# Varying a minibinder against a GCN5 N-acetyltransferase

The target was the N-acetyltransferase GCN5 from Lacticaseibacillus.

Target sequence: MTNTITRITKADIPTLVQMARTTFANTFNANTAPDDMHAFLDTAYSPDQLTAELMTPGTSFWFVNVDGTPAGYLKLNVDDAVTSDVKATNALELERIYILPAFKRHGLGTLLFNHAVHMAQQLHKDTIALGVWEHNEPAKAFYAKHHFHKVGEHAFVVGNDPQRDWLMEAPVPQPR

Starting binder sequence: MKKKKFNKETLEELKKRFQKAFKGVKENDDFYRWVFKHLVTMLKVGDSDLADHLFEYFAKHLAERKKKQ

Structure prediction before any mutation:
């Protein structure tokens, strides 16, 4: 089993579209109205939309591949592409990290995360930043193991109870 | 040939309507939270006409679904 990480280009947009739609739909399909899911996927994960995101200066997309087969993807933002939730001034933002269901629990998320760290080092960033849903306990535990700490919250009100993303940051480790 | 100019005021109004439509919906709230976040990205960098239409779609349908519950 040979695992590689490759940068996504315009030629990869059809594959990225299929993967992004699959990973998102799998997360929410059982409890989401089908028409709502289709409306979202046809707009937010269209070829045109993902091409626009890919071509944004400061944004990059990466596959993790298993024996040449794309198994997951990573979206990174730097500079002006960093979202308004990020408070650090010289940060690499890890915006999306997804693994196809068939490839989960094979350490591929760690490979993508380590690539994000490598890119932050190569781009001379001081901080890696991300948002994580307050109820995503596995992700929170993973990031805590990697020295992320909570620096804030972004509230999003659903029903009578506020929902929050934790805003988390870690220093970029220096190569030794 | 209708062009809808997406600006800061339009984005803030759509955010308010979307979050209001989410009020009282407990099932699948993490899906609709992620919908909102992705739509903001779409409006920032992508096809603003389709993104604005999708905002209106979700805001309207969430409000209608809340009334039926």
């Amino acid at each position: 089993m040979t695992n590689t990480i490759t940068r996504i280009t315009k030629a990869d947009i059809p594959t990225l579209v299929q993967m992004a739609r699959t990973t998102f739909a799998n997360t929410f399909n059982a409890n989401t109205a089908p028409d709502d899911m289709h409306a979202f996927l046809d707009t937010a994960y269209s070829p045109d939309q993902l091409t626009a995101e890919l071509m944004t200066p400061g944004t990059s997309f990466w596959f993790v591949n298993v024996d040449g087969t794309p198994a997951g993807y990573l979206k990174l933002n730097v500079d002006d592409a960093v979202t308004s939730d990020v408070k650090a001034t010289n940060a690499l933002e890890l915006e999306r990290i997804y693994i196809l269901p068939a490839f989960k629990r094979h350490g591929l998320g760690t490979l993508l995360f380590n690539h994000a760290v490598h890119m932050a080092q190569q781009l001379h960033k001081d901080t890696i930043a991300l948002g994580v849903w307050e109820h995503n306990e596995p992700a929170k535990a993973f990031y805590a193991k990697h020295h992320f700490h909570k620096v804030g919250e972004h509230a999003f009100v659903v029903g009578n109870d506020p929902q929050r993303d934790w805003l988390m940051e870690a220093p970029v480790p220096q190569p030794r | 040939m209708k062009k809808k100019k997406f600006n800061k005021e339009t984005l803030e109004e759509l955010k308010k309507r979307f979050q209001k439509a989410f009020k009282g919906v407990k099932e699948n709230d993490d899906f609709y939270r992620w919908v909102f976040k992705h739509l903001v990205t779409m409006l920032k960098v992508g096809d603003s006409d389709l993104a604005d239409h999708l905002f209106e779609y979700f805001a309207k349908h969430l409000a209608e679904r809340k009334k039926k519950q």

All structures and binding outcomes described here were computed, and none was measured in an experiment.

## 1. Glycine 24 to threonine

Changing binder glycine 24 to threonine reduced predicted binding. Gly24 lay in a loop and only grazed target Gly159, and with threonine the binder could not be placed reliably on the target. A branched side chain may have crowded the loop or restricted its backbone. The starting design remained the baseline.

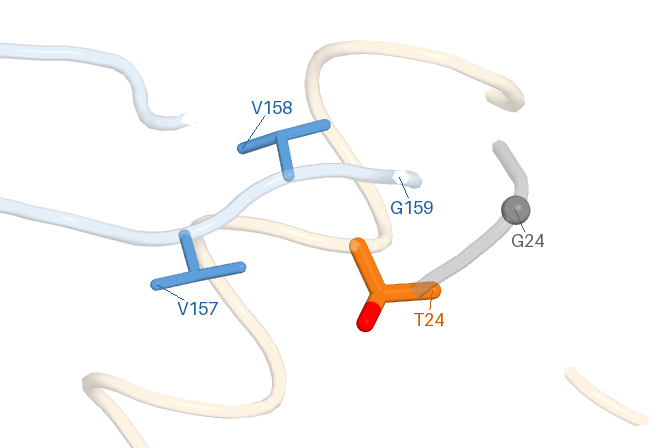
Binder glycine 24 (gray) to threonine (orange), overlaid on the baseline pose beside target Val157, Val158 and Gly159 (blue). Dashes in these pictures mark polar contacts in a single prediction; the description keeps to bonds found in a majority of the models.

## 2. Glycine 24 to leucine

Predicted binding also fell when the substitution was glycine 24 to leucine, so glycine stayed. Again, no dependable arrangement of the complex emerged. Since both a polar and a hydrophobic replacement fared badly, the loop beside target Gly159 probably needed glycine's small size or backbone freedom.

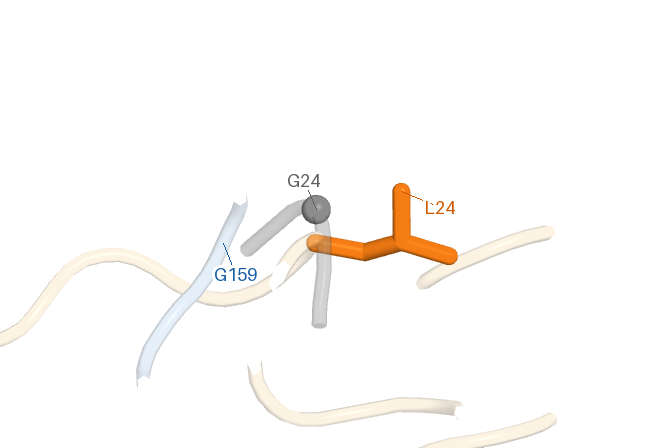
Binder glycine 24 to leucine, overlaid on the baseline pose next to target Gly159.

## 3. Phenylalanine 58 to alanine

The modelled interface deteriorated on changing phenylalanine 58 to alanine in the binder's third helix, and the substitution was dropped. The ring had rested against target Asp36 and Phe40, whereas the variant's position was uncertain. Alanine's methyl group was presumably too small to cover that stretch of target helix.

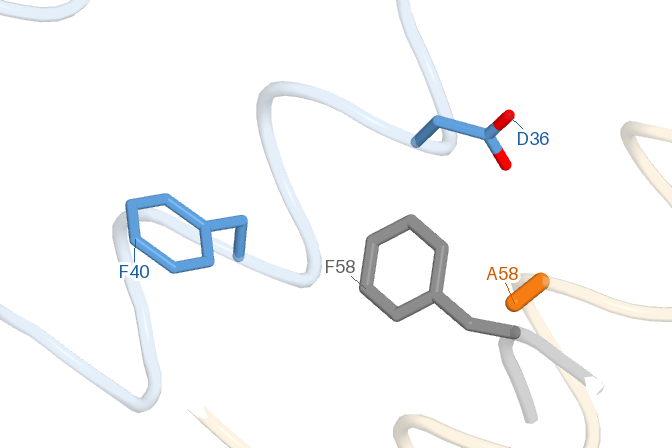
Binder phenylalanine 58 to alanine, superimposed on the baseline pose with target Asp36 and Phe40.

## 4. Phenylalanine 31 to glutamine

This step changed phenylalanine 31 to glutamine in the binder's second helix, and predicted binding was reduced. Phe31 had nestled among target Phe24, Phe28, Thr32, Asp36, Met37 and Phe40. The variant had no convincing placement, plausibly because a polar amide is a poor substitute for a ring in such a largely hydrophobic pocket. Phenylalanine was retained.

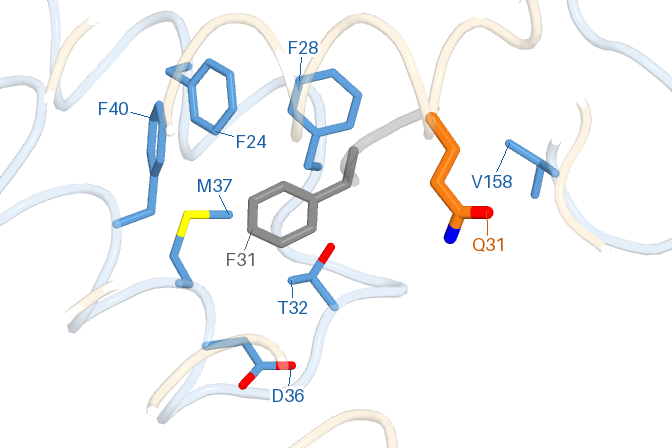
Binder phenylalanine 31 to glutamine, overlaid on the baseline pose among target residues including Phe24, Phe28, Met37 and Phe40.

## 5. Aspartate 29 to threonine

Changing aspartate 29 to threonine, at the start of the binder's second helix, improved the modelled interface. Aspartate had lain against target Val158 and Gln163 and hydrogen-bonded to the latter, while threonine kept only the Val158 contact. Elsewhere, binder Tyr57 gained a hydrogen bond to the backbone of target Asp35, and binder Tyr32 lost its packing against target Asp36.

A neutral side chain with a methyl group may have suited a site with hydrophobic Val158 and acidic Asp161 of the target nearby. This variant became the baseline.

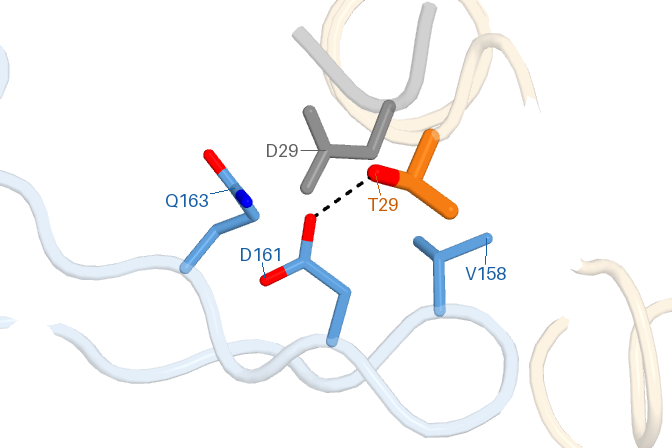
Binder aspartate 29 to threonine, with target Val158, Asp161 and Gln163.

## 6. Methionine 42 to alanine

Predicted binding was reduced by shortening methionine 42 to alanine in the binder's second helix. Methionine had stretched across target Thr43, Ala44 and Gln49, but alanine only brushed Gln49. Binder Leu50 picked up a contact with that glutamine, apparently too little to replace the lost packing. The baseline kept Met42.

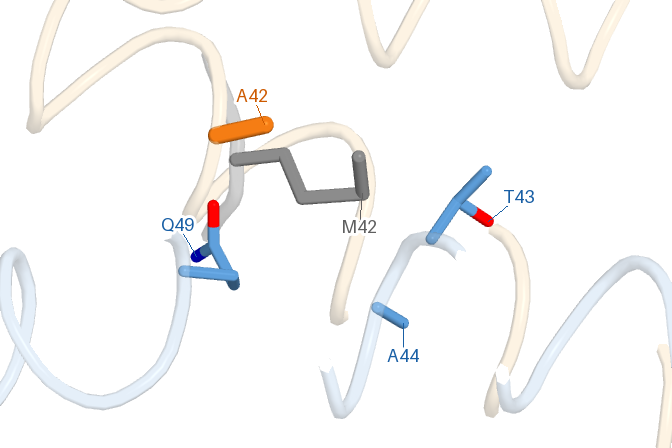
Binder methionine 42 to alanine, with target Thr43, Ala44 and Gln49.

## 7. Lysine 44 to glycine

The modelled interface deteriorated sharply with lysine 44 to glycine, late in the binder's second helix. Lysine had made only glancing contact with target Ala81, Val82 and Thr83, yet the variant lacked a reliable binding geometry. Those contacts hardly explain so large an effect, though glycine may have destabilized the helix. Lys44 was kept.

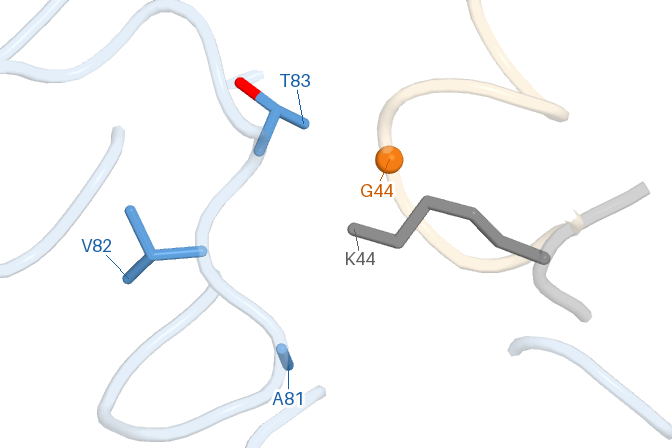
Binder lysine 44 to glycine, superimposed on the baseline pose near target Ala81, Val82 and Thr83.

## 8. Asparagine 28 to glycine

Changing binder asparagine 28 to glycine greatly reduced predicted binding and was not carried forward. From the loop before the second helix, Asn28 had leaned on target Asn31 and hydrogen-bonded to its backbone. With glycine, the complex was poorly defined, perhaps because the substitution both removed a polar anchor and loosened the loop.

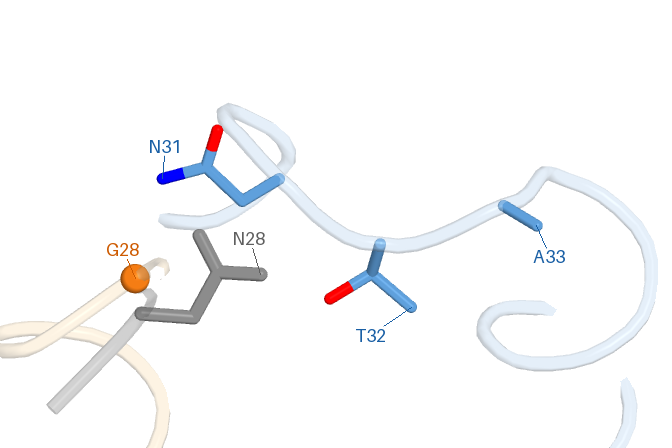
Binder asparagine 28 to glycine, with target Asn31, Thr32 and Ala33.

## 9. Phenylalanine 31 to alanine

Trimming binder phenylalanine 31 to alanine made the modelled interface deteriorate severely. The ring had filled the pocket lined by target Phe24, Phe28, Met37 and Phe40, and no trustworthy placement was found without it. Alanine is nonpolar, so the result suggested that the pocket needed bulk as well as hydrophobic character. The baseline stood.

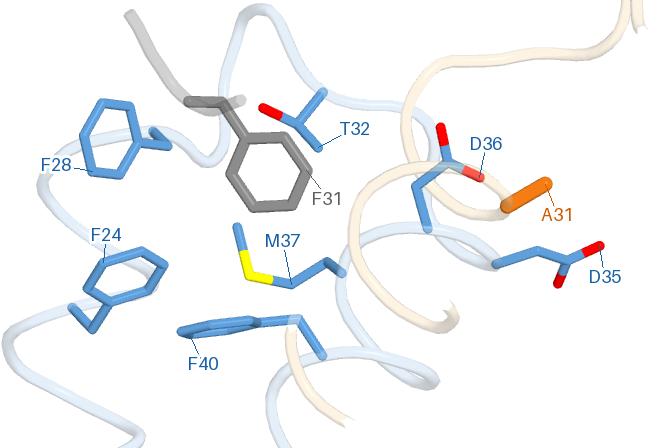
Binder phenylalanine 31 to alanine, overlaid on the baseline pose with target residues including Phe24, Phe28, Met37 and Phe40.

## 10. Threonine 41 to asparagine

With threonine 41 to asparagine in the binder's second helix, predicted binding was reduced. Threonine had sat against target Glu53, and the variant's placement was too uncertain to assign new contacts. Asparagine lacks threonine's methyl group and may have fitted less snugly, but the cause remained unclear. Thr41 stayed.

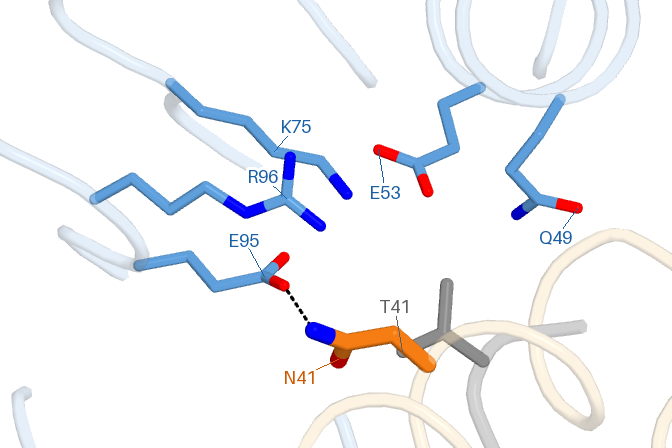
Binder threonine 41 to asparagine, with target Gln49, Glu53, Lys75, Glu95 and Arg96.

## 11. Leucine 50 to phenylalanine

A large reduction in predicted binding followed the change of leucine 50 to phenylalanine in the binder's third helix. Leucine had contacted target Thr43, while the variant settled into no credible position. The larger, rigid ring may have crowded the target or the binder's own helices. The substitution was discarded.

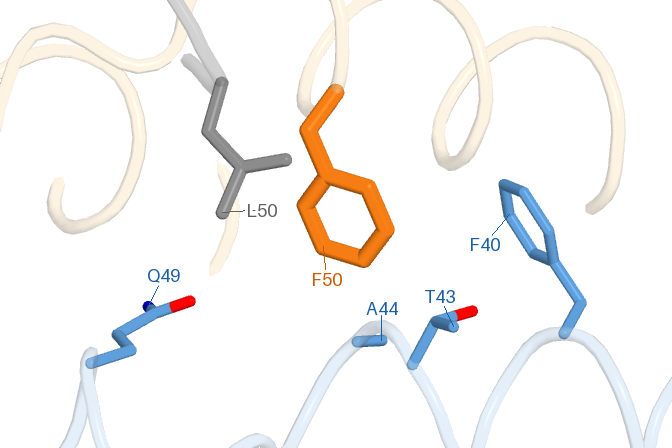
Binder leucine 50 to phenylalanine, with target Phe40, Thr43, Ala44 and Gln49.

## 12. Aspartate 30 to glycine

Predicted binding was improved by aspartate 30 to glycine, near the start of the binder's second helix. Aspartate had pressed against target Phe28, whereas glycine only skimmed that ring and target Gln163. Its neighbours gained hydrogen bonds, binder Asn28 to target Thr32 and binder Thr29 to target Gln163.

Removing a charge from beside an aromatic surface may have lowered the cost of shedding water and let adjacent residues settle closer. Gly30 joined Thr29 in the baseline.

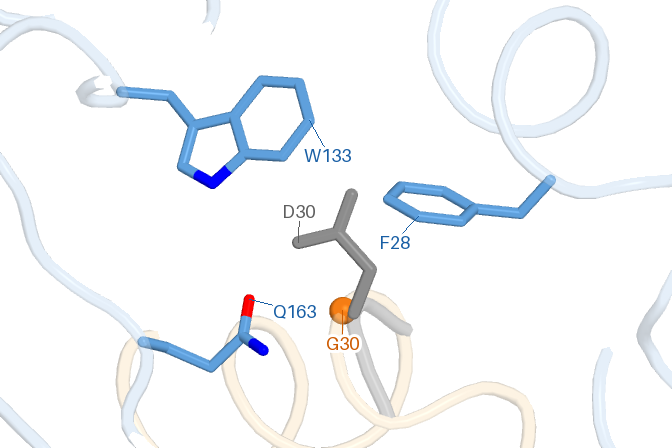
Binder aspartate 30 to glycine, with target Phe28, Trp133 and Gln163.

## 13. Aspartate 47 to asparagine

The modelled interface improved greatly with aspartate 47 to asparagine, in the loop between the binder's second and third helices. Aspartate had scarcely reached target Gln49, but asparagine hydrogen-bonded to it. Binder Lys44 also gained a hydrogen bond to the backbone of target Ala81, and binder Tyr32 and Leu50 came to rest against target Val158 and Gln49, respectively.

Asparagine is about the size of aspartate but can donate hydrogen bonds. Being neutral, it may also have eased repulsion from target Asp48 and Glu53. Asn47 was carried into the baseline.

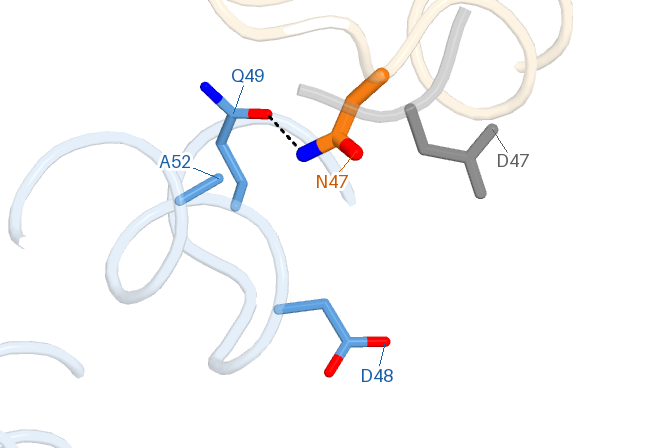
Binder aspartate 47 to asparagine, with target Asp48, Gln49 and Ala52.

## 14. Leucine 11 to glutamate

Changing leucine 11 to glutamate in the binder's first helix left predicted binding essentially unchanged. A faint contact with target Ser84 became a hydrogen bond. Binder Lys15 gained a hydrogen bond to the backbone of target Ala155, and binder Lys37 formed a salt bridge with target Asp85. These polar contacts may have done little more than replace interactions with water. The baseline kept leucine.

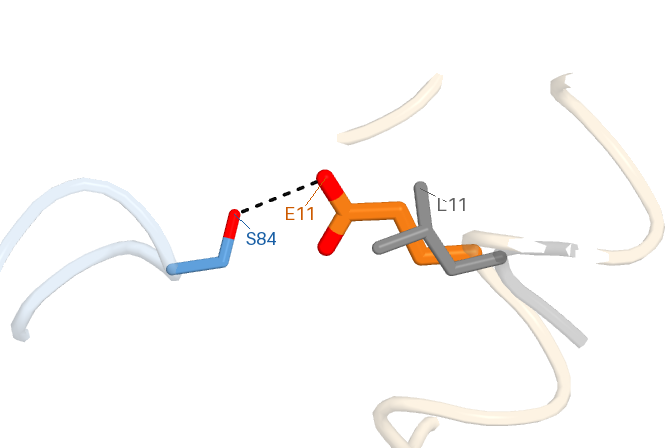
Binder leucine 11 to glutamate, with target Ser84.

## 15. Phenylalanine 31 to lysine

Predicted binding dropped steeply when this step changed binder phenylalanine 31 to lysine. Lysine touched target Thr32 and formed a salt bridge with target Asp36, but gave up the ring's contacts with target Phe24, Phe28, Met37 and Phe40. Binder Asn28 lost its hydrogen bonds to target Asn31 and Thr32, and binder Lys15 parted from target Phe156.

New packing of binder Trp34 against target Phe40 and binder His53 against target Thr43 did not make up the difference. A salt bridge at the rim seemed a poor trade for a filled pocket, and Phe31 remained.

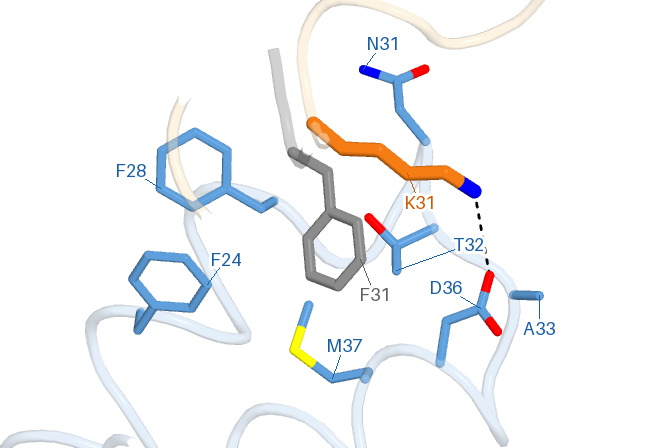
Binder phenylalanine 31 to lysine, with target residues including Phe24, Phe28, Thr32, Asp36 and Met37.

## 16. Glutamine 19 to glutamate

The modelled interface was about as good after glutamine 19 to glutamate in the binder's first helix. Glutamine had lain against target Phe156, while glutamate met target Val157 and hydrogen-bonded to its backbone. Binder Lys15 gained a hydrogen bond to the backbone of target Ala155 and binder Arg33 contacted target Phe156, but binder Leu50 left target Gln49. Gains and losses appeared to cancel, and the substitution was not adopted.

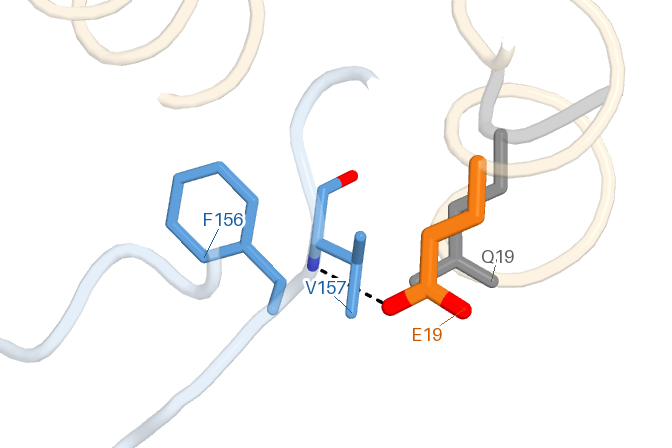
Binder glutamine 19 to glutamate, with target Phe156 and Val157.

## 17. Methionine 42 to histidine

On changing binder methionine 42 to histidine, the modelled interface deteriorated greatly. Histidine still met target Thr43 and Gln49 and added a hydrogen bond to Gln49, but no longer reached target Ala44. Binder Tyr32, Leu50 and Leu54 lost contact with target Val158, Gln49 and Ala39, respectively. Together with the alanine result, this suggested that the site favored a long, flexible, nonpolar side chain. Met42 was retained.

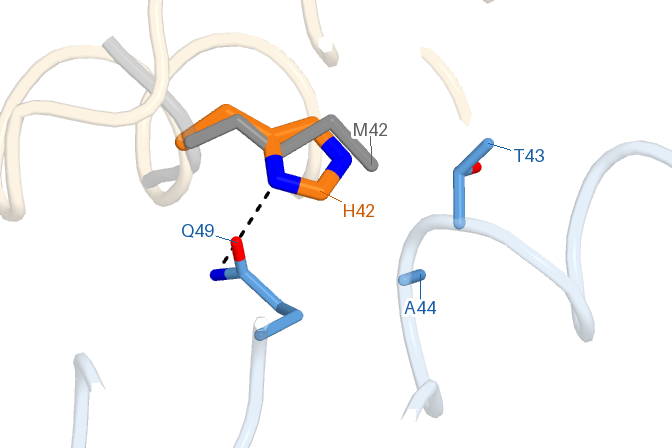
Binder methionine 42 to histidine, with target Thr43, Ala44 and Gln49.

## The resulting design

The best design combined aspartate 29 to threonine, aspartate 30 to glycine and aspartate 47 to asparagine. Its predicted binding was greatly improved over the start, and its interface was modelled with confidence.

Final binder sequence: MKKKKFNKETLEELKKRFQKAFKGVKENTGFYRWVFKHLVTMLKVGNSDLADHLFEYFAKHLAERKKKQ

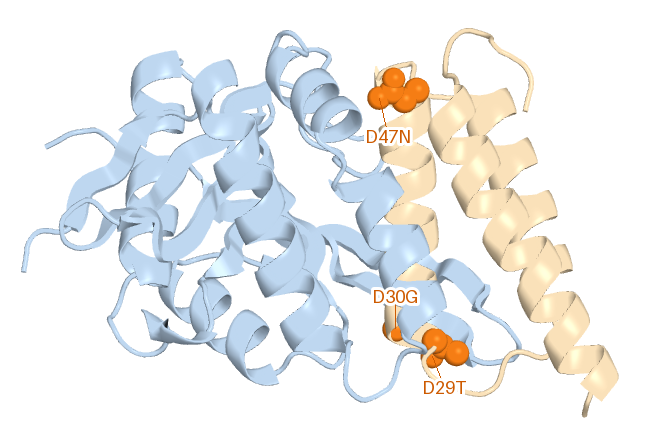
The whole final complex, with the target in pale blue, the binder in pale orange and the side chains that differ from the start as orange spheres.

## What this target wants from a binder

The predictions favored a hydrophobic core built around the binder's second helix. Position 31 did best with phenylalanine among target Phe24, Phe28, Met37 and Phe40, and position 42 with methionine across target Thr43, Ala44 and Gln49. On the third helix, an aromatic ring was preferred to alanine at 58, but leucine was preferred to a ring at 50. Binder Trp34, His38 and Tyr57, and the salt bridges from binder Arg33 and Lys37 to target Asp165, also featured in the modelled interface, although no step tested them.

Around that core, the predictions favored neutral residues on the binder: asparagine at 28 and 47 and threonine at 29 for hydrogen bonding, threonine at 41 for packing, and glycine at 24 and 30. Every improvement removed an aspartate, consistent with a target surface rich in acidic residues, though glutamate was tolerated at 11 and 19.

The predictions argued against aspartate at 29, 30 or 47, small or polar replacements at 31 or 42, added bulk at 24 or 50, and glycine at 28 or 44. Extra hydrogen bonds or salt bridges did not by themselves ensure better predicted binding, particularly where they came at the expense of hydrophobic packing.